# Designing a nanobody against an Actinomycetaceae heavy metal transporter

The target, a heavy metal transporter from Actinomycetaceae, possibly one domain of it: MALDRTVELYVDGMTCSHCVASVTEELKEVEGVSNVEVILKANKTSLITVHTQTGVDDDALKDAISEAGYTLTEIKRDF

The starting nanobody and initial reference, numbered sequentially: QVQLQESGGGLVQPGGSLRLSCAASGTDLYHNNVGWYRQAPGKERELVASIYKNDGIAYAESVEGRFTISRDNVKNTLYLQMNSLKPEDTAMYYCRDDDYESWGQGTQVTVSS

All structures and binding effects here are model predictions, not experimental findings.

## CDR2 and the neighbouring loops

Problem: What does N33W+A58M, in CDR1 and CDR2, do to binding?

Solution: The variant is predicted to bind much more weakly. Binder Asn33 grazes target Ala21, and binder Ala58 rests against target Val20. With both enlarged, no reliable complex emerges, possibly through crowding.

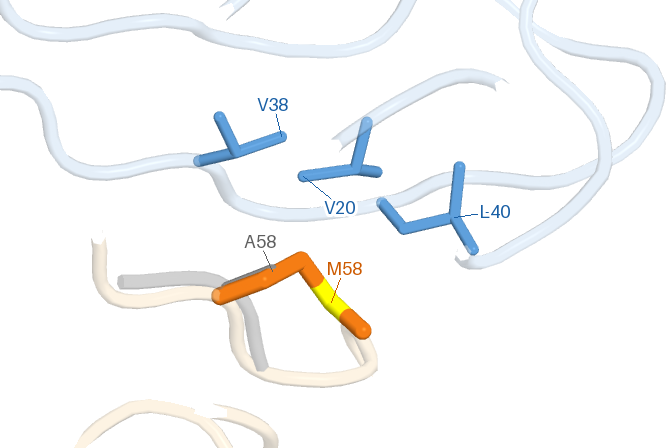
A58M near target Val20, Val38 and Leu40, with the old side chain gray, the new one orange and target residues blue. Dashes in these pictures mark polar contacts in a single prediction; the text counts only contacts that most of the models share.

Problem: How does Y52W+G56K fare?

Solution: Much weaker binding is predicted. Binder Tyr52 hydrogen-bonds to target Ser17 and lies against Val20 and Ala21, while binder Gly56 skims target Asn35 and Val36. The variant cannot be placed confidently; either larger residue might obstruct docking.

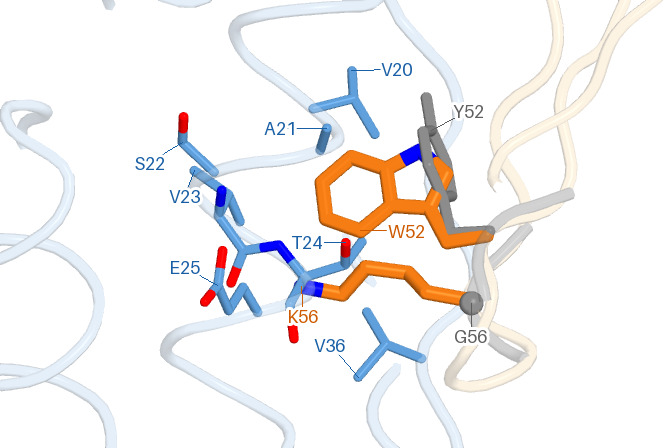
Y52W+G56K laid onto the reference pose, near target Val20, Ala21, Thr24 and Val36.

Problem: What about G56L+A58V, both in CDR2?

Solution: This pair is predicted to bind far more weakly, and its position is uncertain. Both substitutions add hydrophobic bulk, and leucine also removes glycine's backbone freedom.

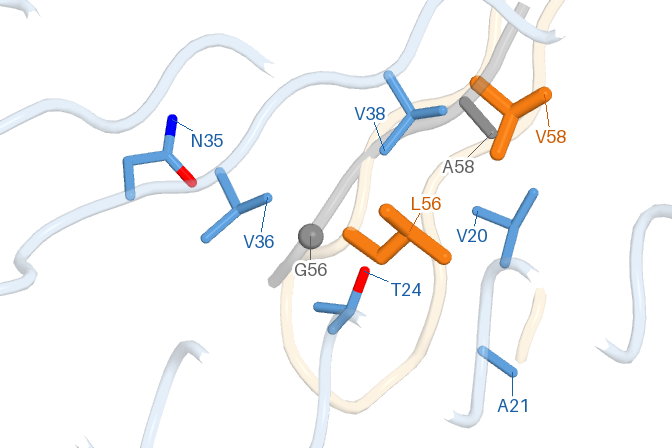
G56L+A58V near target Val20, Asn35, Val36 and Val38.

Problem: What follows from Y52F+D98A?

Solution: Predicted binding is much weaker, with no dependable docking. The binder loses the hydroxyl of Tyr52 and the carboxylate of CDR3 Asp98, both near target Ser17, but this step cannot separate their effects.

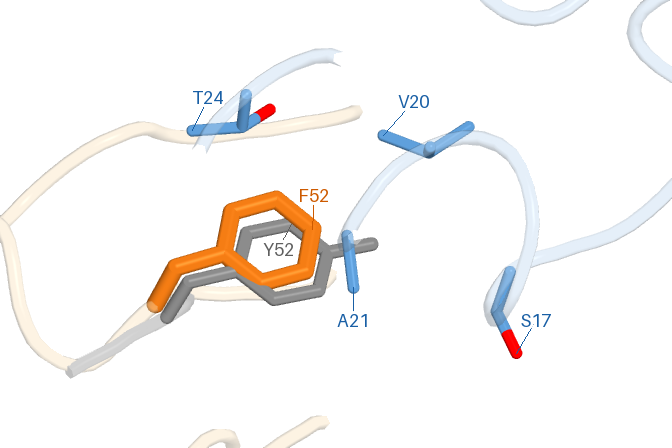
Y52F near target Ser17, Val20, Ala21 and Thr24.

## The target strand and adjoining helix

Problem: How does I57L+Y59F compare with the reference?

Solution: It is predicted to bind more tightly and becomes the reference. Backbone hydrogen bonds persist from binder position 57 to target Val36 and Val38, and from binder position 59 to target Val38 and Leu40. Binder Phe59 meets target Ile39 as tyrosine did, while binder Leu57 adds contact with target Glu37. That packing may help, though neither substitution is tested alone.

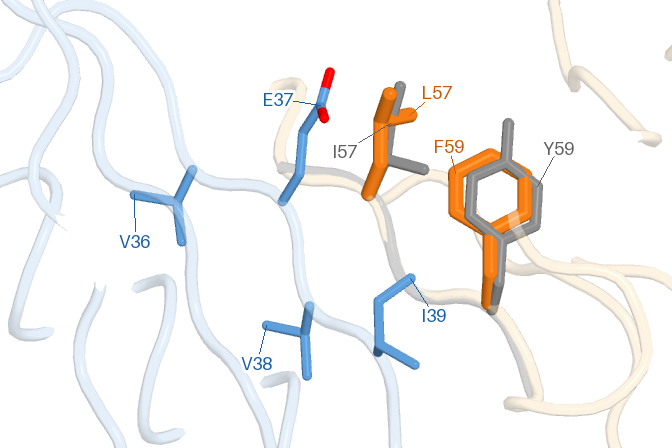
I57L+Y59F beside target Val36, Glu37, Val38 and Ile39.

Problem: What happens with N54D+D55S, which shifts a negative charge along CDR2?

Solution: The design is predicted to bind much more weakly, without a trustworthy pose. In the reference, binder Asn54 hydrogen-bonds to target Thr24 and, through backbone, to Lys28; binder Asp55 makes a backbone bond with target Asn35. Aspartate lacks asparagine's side-chain donor, which may matter.

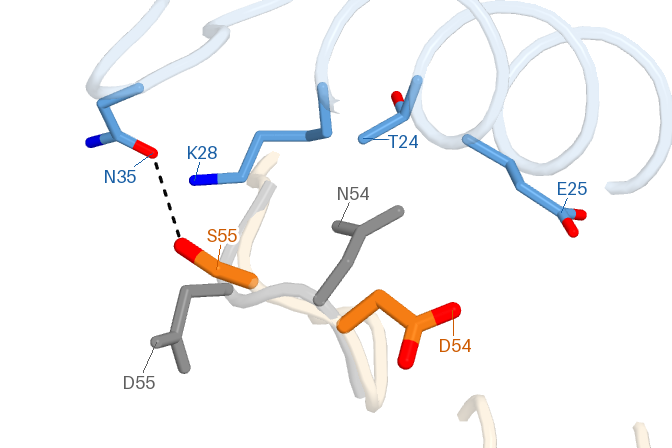
N54D+D55S near target Thr24, Glu25, Lys28 and Asn35.

Problem: What is the effect of N54F+G56R?

Solution: Far weaker binding is expected, and docking is unresolved. Phenylalanine cannot reproduce a side-chain hydrogen bond to target Thr24, and arginine puts a long chain where the binder had none.

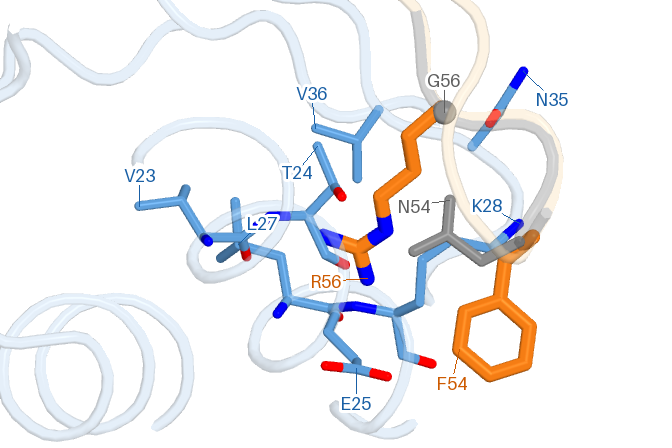
N54F+G56R laid onto the reference pose, near target Thr24, Lys28, Asn35 and Val36.

Problem: And N54F+F59L?

Solution: This too is predicted to bind much more weakly, with no credible complex. N54F is a suspect in both steps, but here the binder also loses its ring against target Ile39.

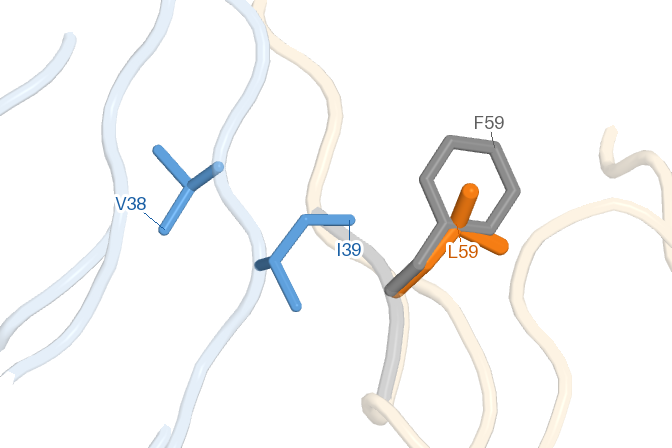
F59L beside target Val38 and Ile39.

Problem: Where does D28A+Y52F lead?

Solution: The variant is predicted to bind more tightly and is carried forward. Binder Phe52 gives up the hydrogen bond to target Ser17's backbone but keeps the ring against Val20, Ala21 and Thr24, so the hydroxyl appears dispensable. Binder position 28, in CDR1, makes no lasting contact before or after, so contacts do not explain the gain. The earlier Y52F result may reflect D98A or the different reference.

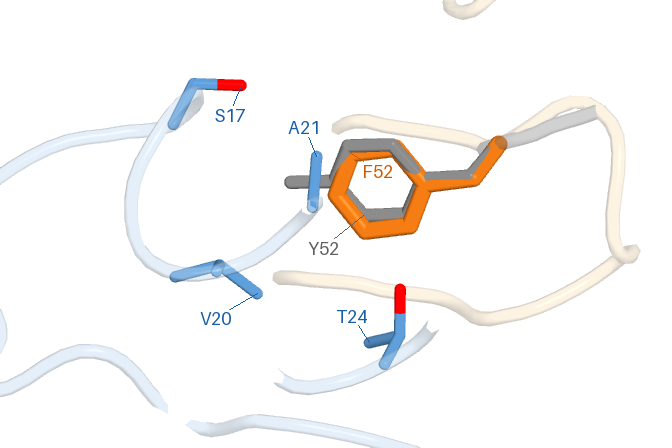
Y52F beside target Ser17, Val20, Ala21 and Thr24.

Problem: What does N54K+F59V do?

Solution: Predicted binding becomes much weaker. Binder Lys54 loses asparagine's contacts with target Thr24 and Lys28, perhaps repelled by the latter, while binder Val59 keeps its backbone bonds and touches target Ile39. New packing appears against target Ser17, Val38 and Leu40, but the salt bridge from binder Glu61 to target Lys44 disappears.

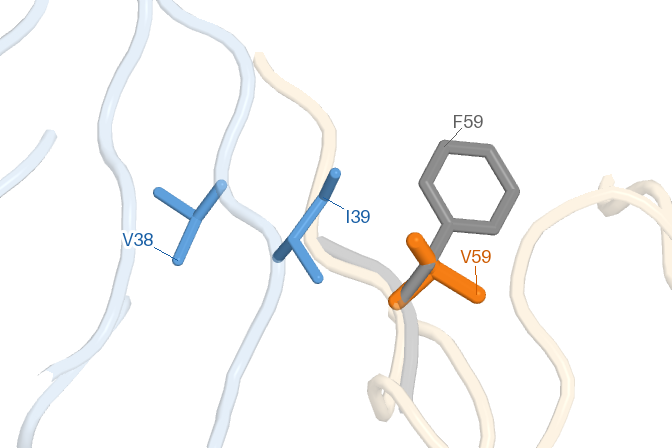
F59V beside target Val38 and Ile39.

Problem: How does Y30K+A58V turn out?

Solution: Tighter binding is predicted, making this the reference. Binder Val58 reaches target Val38 as well as Val20, plausibly filling hydrophobic space that alanine left open. CDR1 position 30 has no persistent contact either way, though an indirect contribution remains possible. In hindsight, G56L is the likelier problem in G56L+A58V.

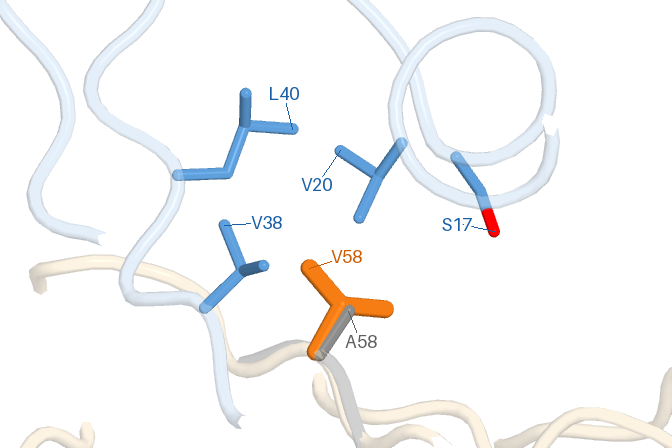
A58V near target Ser17, Val20, Val38 and Leu40.

## The surface around target Ser17 and Val20

Problem: What results from N33G+F52R?

Solution: The pair is predicted to bind far more weakly and finds no convincing placement. Arginine replaces the ring against target Val20, Ala21 and Thr24 with a flexible, charged chain, probably a poor match. Glycine may also loosen CDR1.

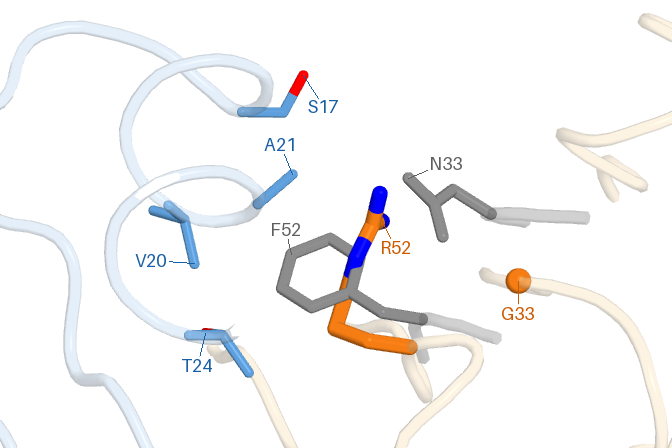
N33G+F52R near target Ser17, Val20, Ala21 and Thr24.

Problem: How does the aromatic pair F52W+F59Y perform?

Solution: It is predicted to bind much more weakly, with uncertain docking. Binder Tyr59 was accommodated in the starting design, so suspicion falls on tryptophan, whose double ring may be too large against the target helix.

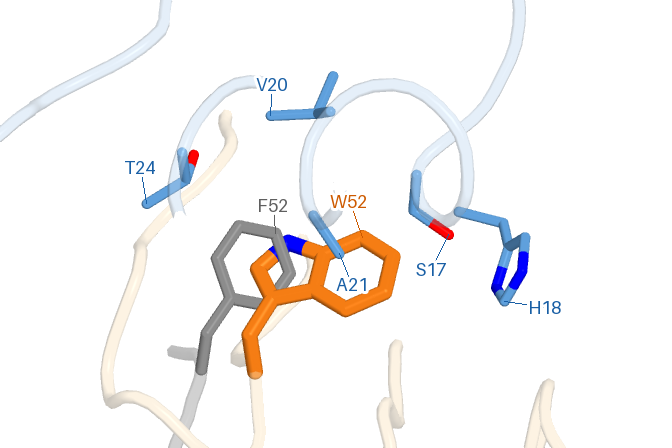
F52W near target Ser17, Val20, Ala21 and Thr24.

Problem: What about S50E+G56Q?

Solution: Much weaker binding is computed, and no reliable pose results. Binder Ser50 now only brushes target Ser17, as Gly56 does target Asn35 and Val36. Such light contact need not mean there is room for longer side chains.

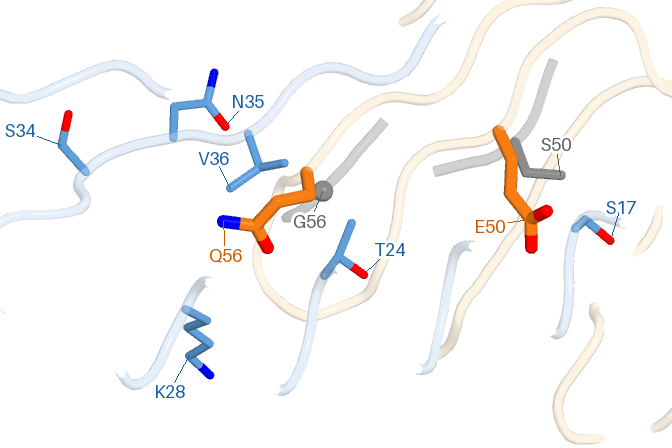
S50E+G56Q near target Ser17, Asn35 and Val36.

Problem: What comes of S50Y+F52I?

Solution: The variant is predicted to bind far more weakly. Binder Tyr50 presses on target Ser17, and binder Tyr37 gains hydrogen bonds to it. However, binder Ile52 misses target Val20, and CDR2 loses its bonds to target Thr24 and Asn35 and its contact with Glu37. The binder may have shifted unfavorably.

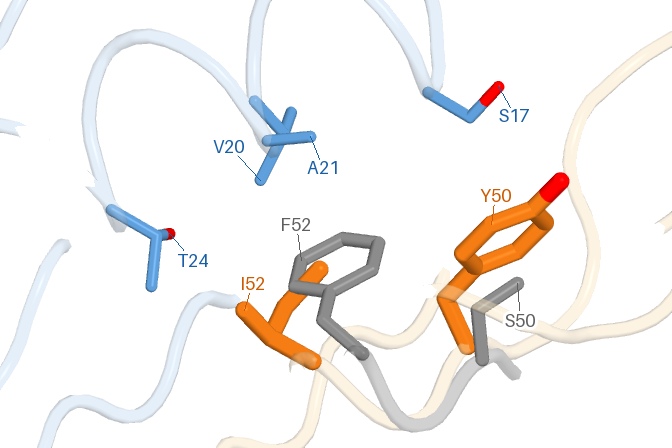
S50Y+F52I near target Ser17, Val20, Ala21 and Thr24.

## The paired backbones and their flanks

Problem: What does L57P+V58I do?

Solution: Predicted binding is far weaker, with no well-defined complex. Proline lacks a backbone NH, so it probably disrupts pairing with target Val36 and Val38. Isoleucine might also crowd target Val20.

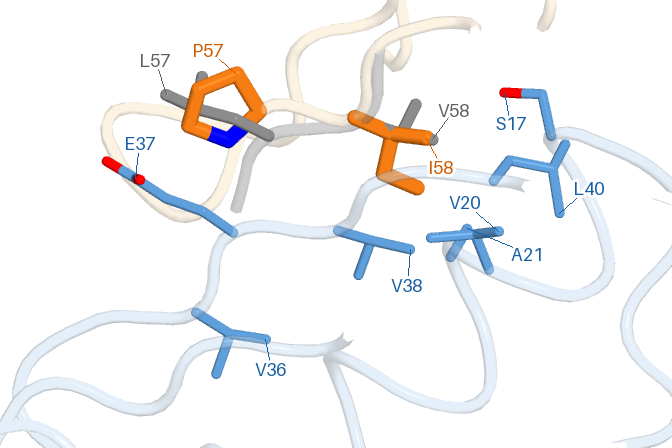
L57P+V58I laid onto the reference pose, near target Val20, Val36, Glu37 and Val38.

Problem: How does N54H+F59I fare?

Solution: It is predicted to bind much more weakly. Binder His54 keeps target Lys28 but loses Thr24, and binder Ile59 keeps its backbone bonds but leaves target Ile39. The bond to target Asn35 and the salt bridge to Lys44 also vanish. New hydrogen bonds to target Ser17 and packing of binder Glu61 on target Ile39 apparently do not compensate.

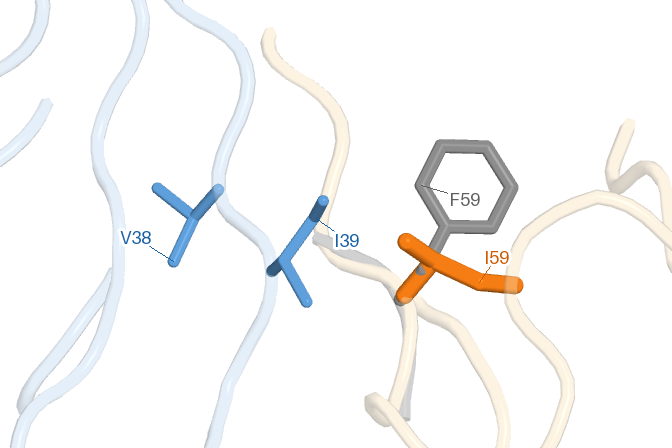
F59I beside target Val38 and Ile39.

## What the target wants

The best design combines D28A+Y30K+Y52F+I57L+A58V+Y59F and is predicted to bind much more tightly than the start, with a confidently modelled interface: QVQLQESGGGLVQPGGSLRLSCAASGTALKHNNVGWYRQAPGKERELVASIFKNDGLVFAESVEGRFTISRDNVKNTLYLQMNSLKPEDTAMYYCRDDDYESWGQGTQVTVSS

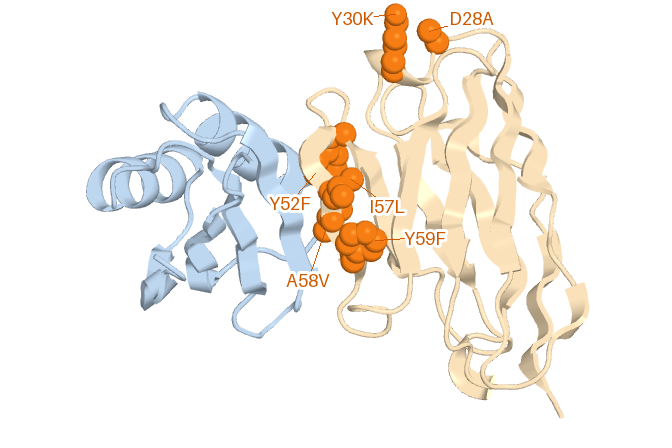
The final complex, with the target pale blue, the binder pale orange and side chains that differ from the start as orange spheres.

The predictions favor a binder whose CDR2 pairs backbone to backbone with the target strand. Binder Leu57, Phe59 and Glu61 bond to target Val36, Val38 and Leu40, while their side chains meet target Glu37, Ile39 and Lys41. Binder position 59 does best with an aromatic ring, and acidic Glu61 complements target Lys44. Framework Leu47 and Glu64 add contacts with target Ser17 and Ile39, respectively.

Against the target helix, the predictions favor moderate hydrophobic bulk: binder Phe52 on target Val20, Ala21 and Thr24, and binder Val58 against target Val20 and Val38. They also favor keeping polar Asn54, Asp55 and tiny Gly56 in the binder's loop beside target Thr24, Lys28 and Asn35.

The predictions disfavor proline at binder position 57, tryptophan, arginine or isoleucine at 52, larger residues at 50 or 56, and trading the Thr24 bond for extra contact with target Ser17. Because every step changes two residues, these preferences remain inferences.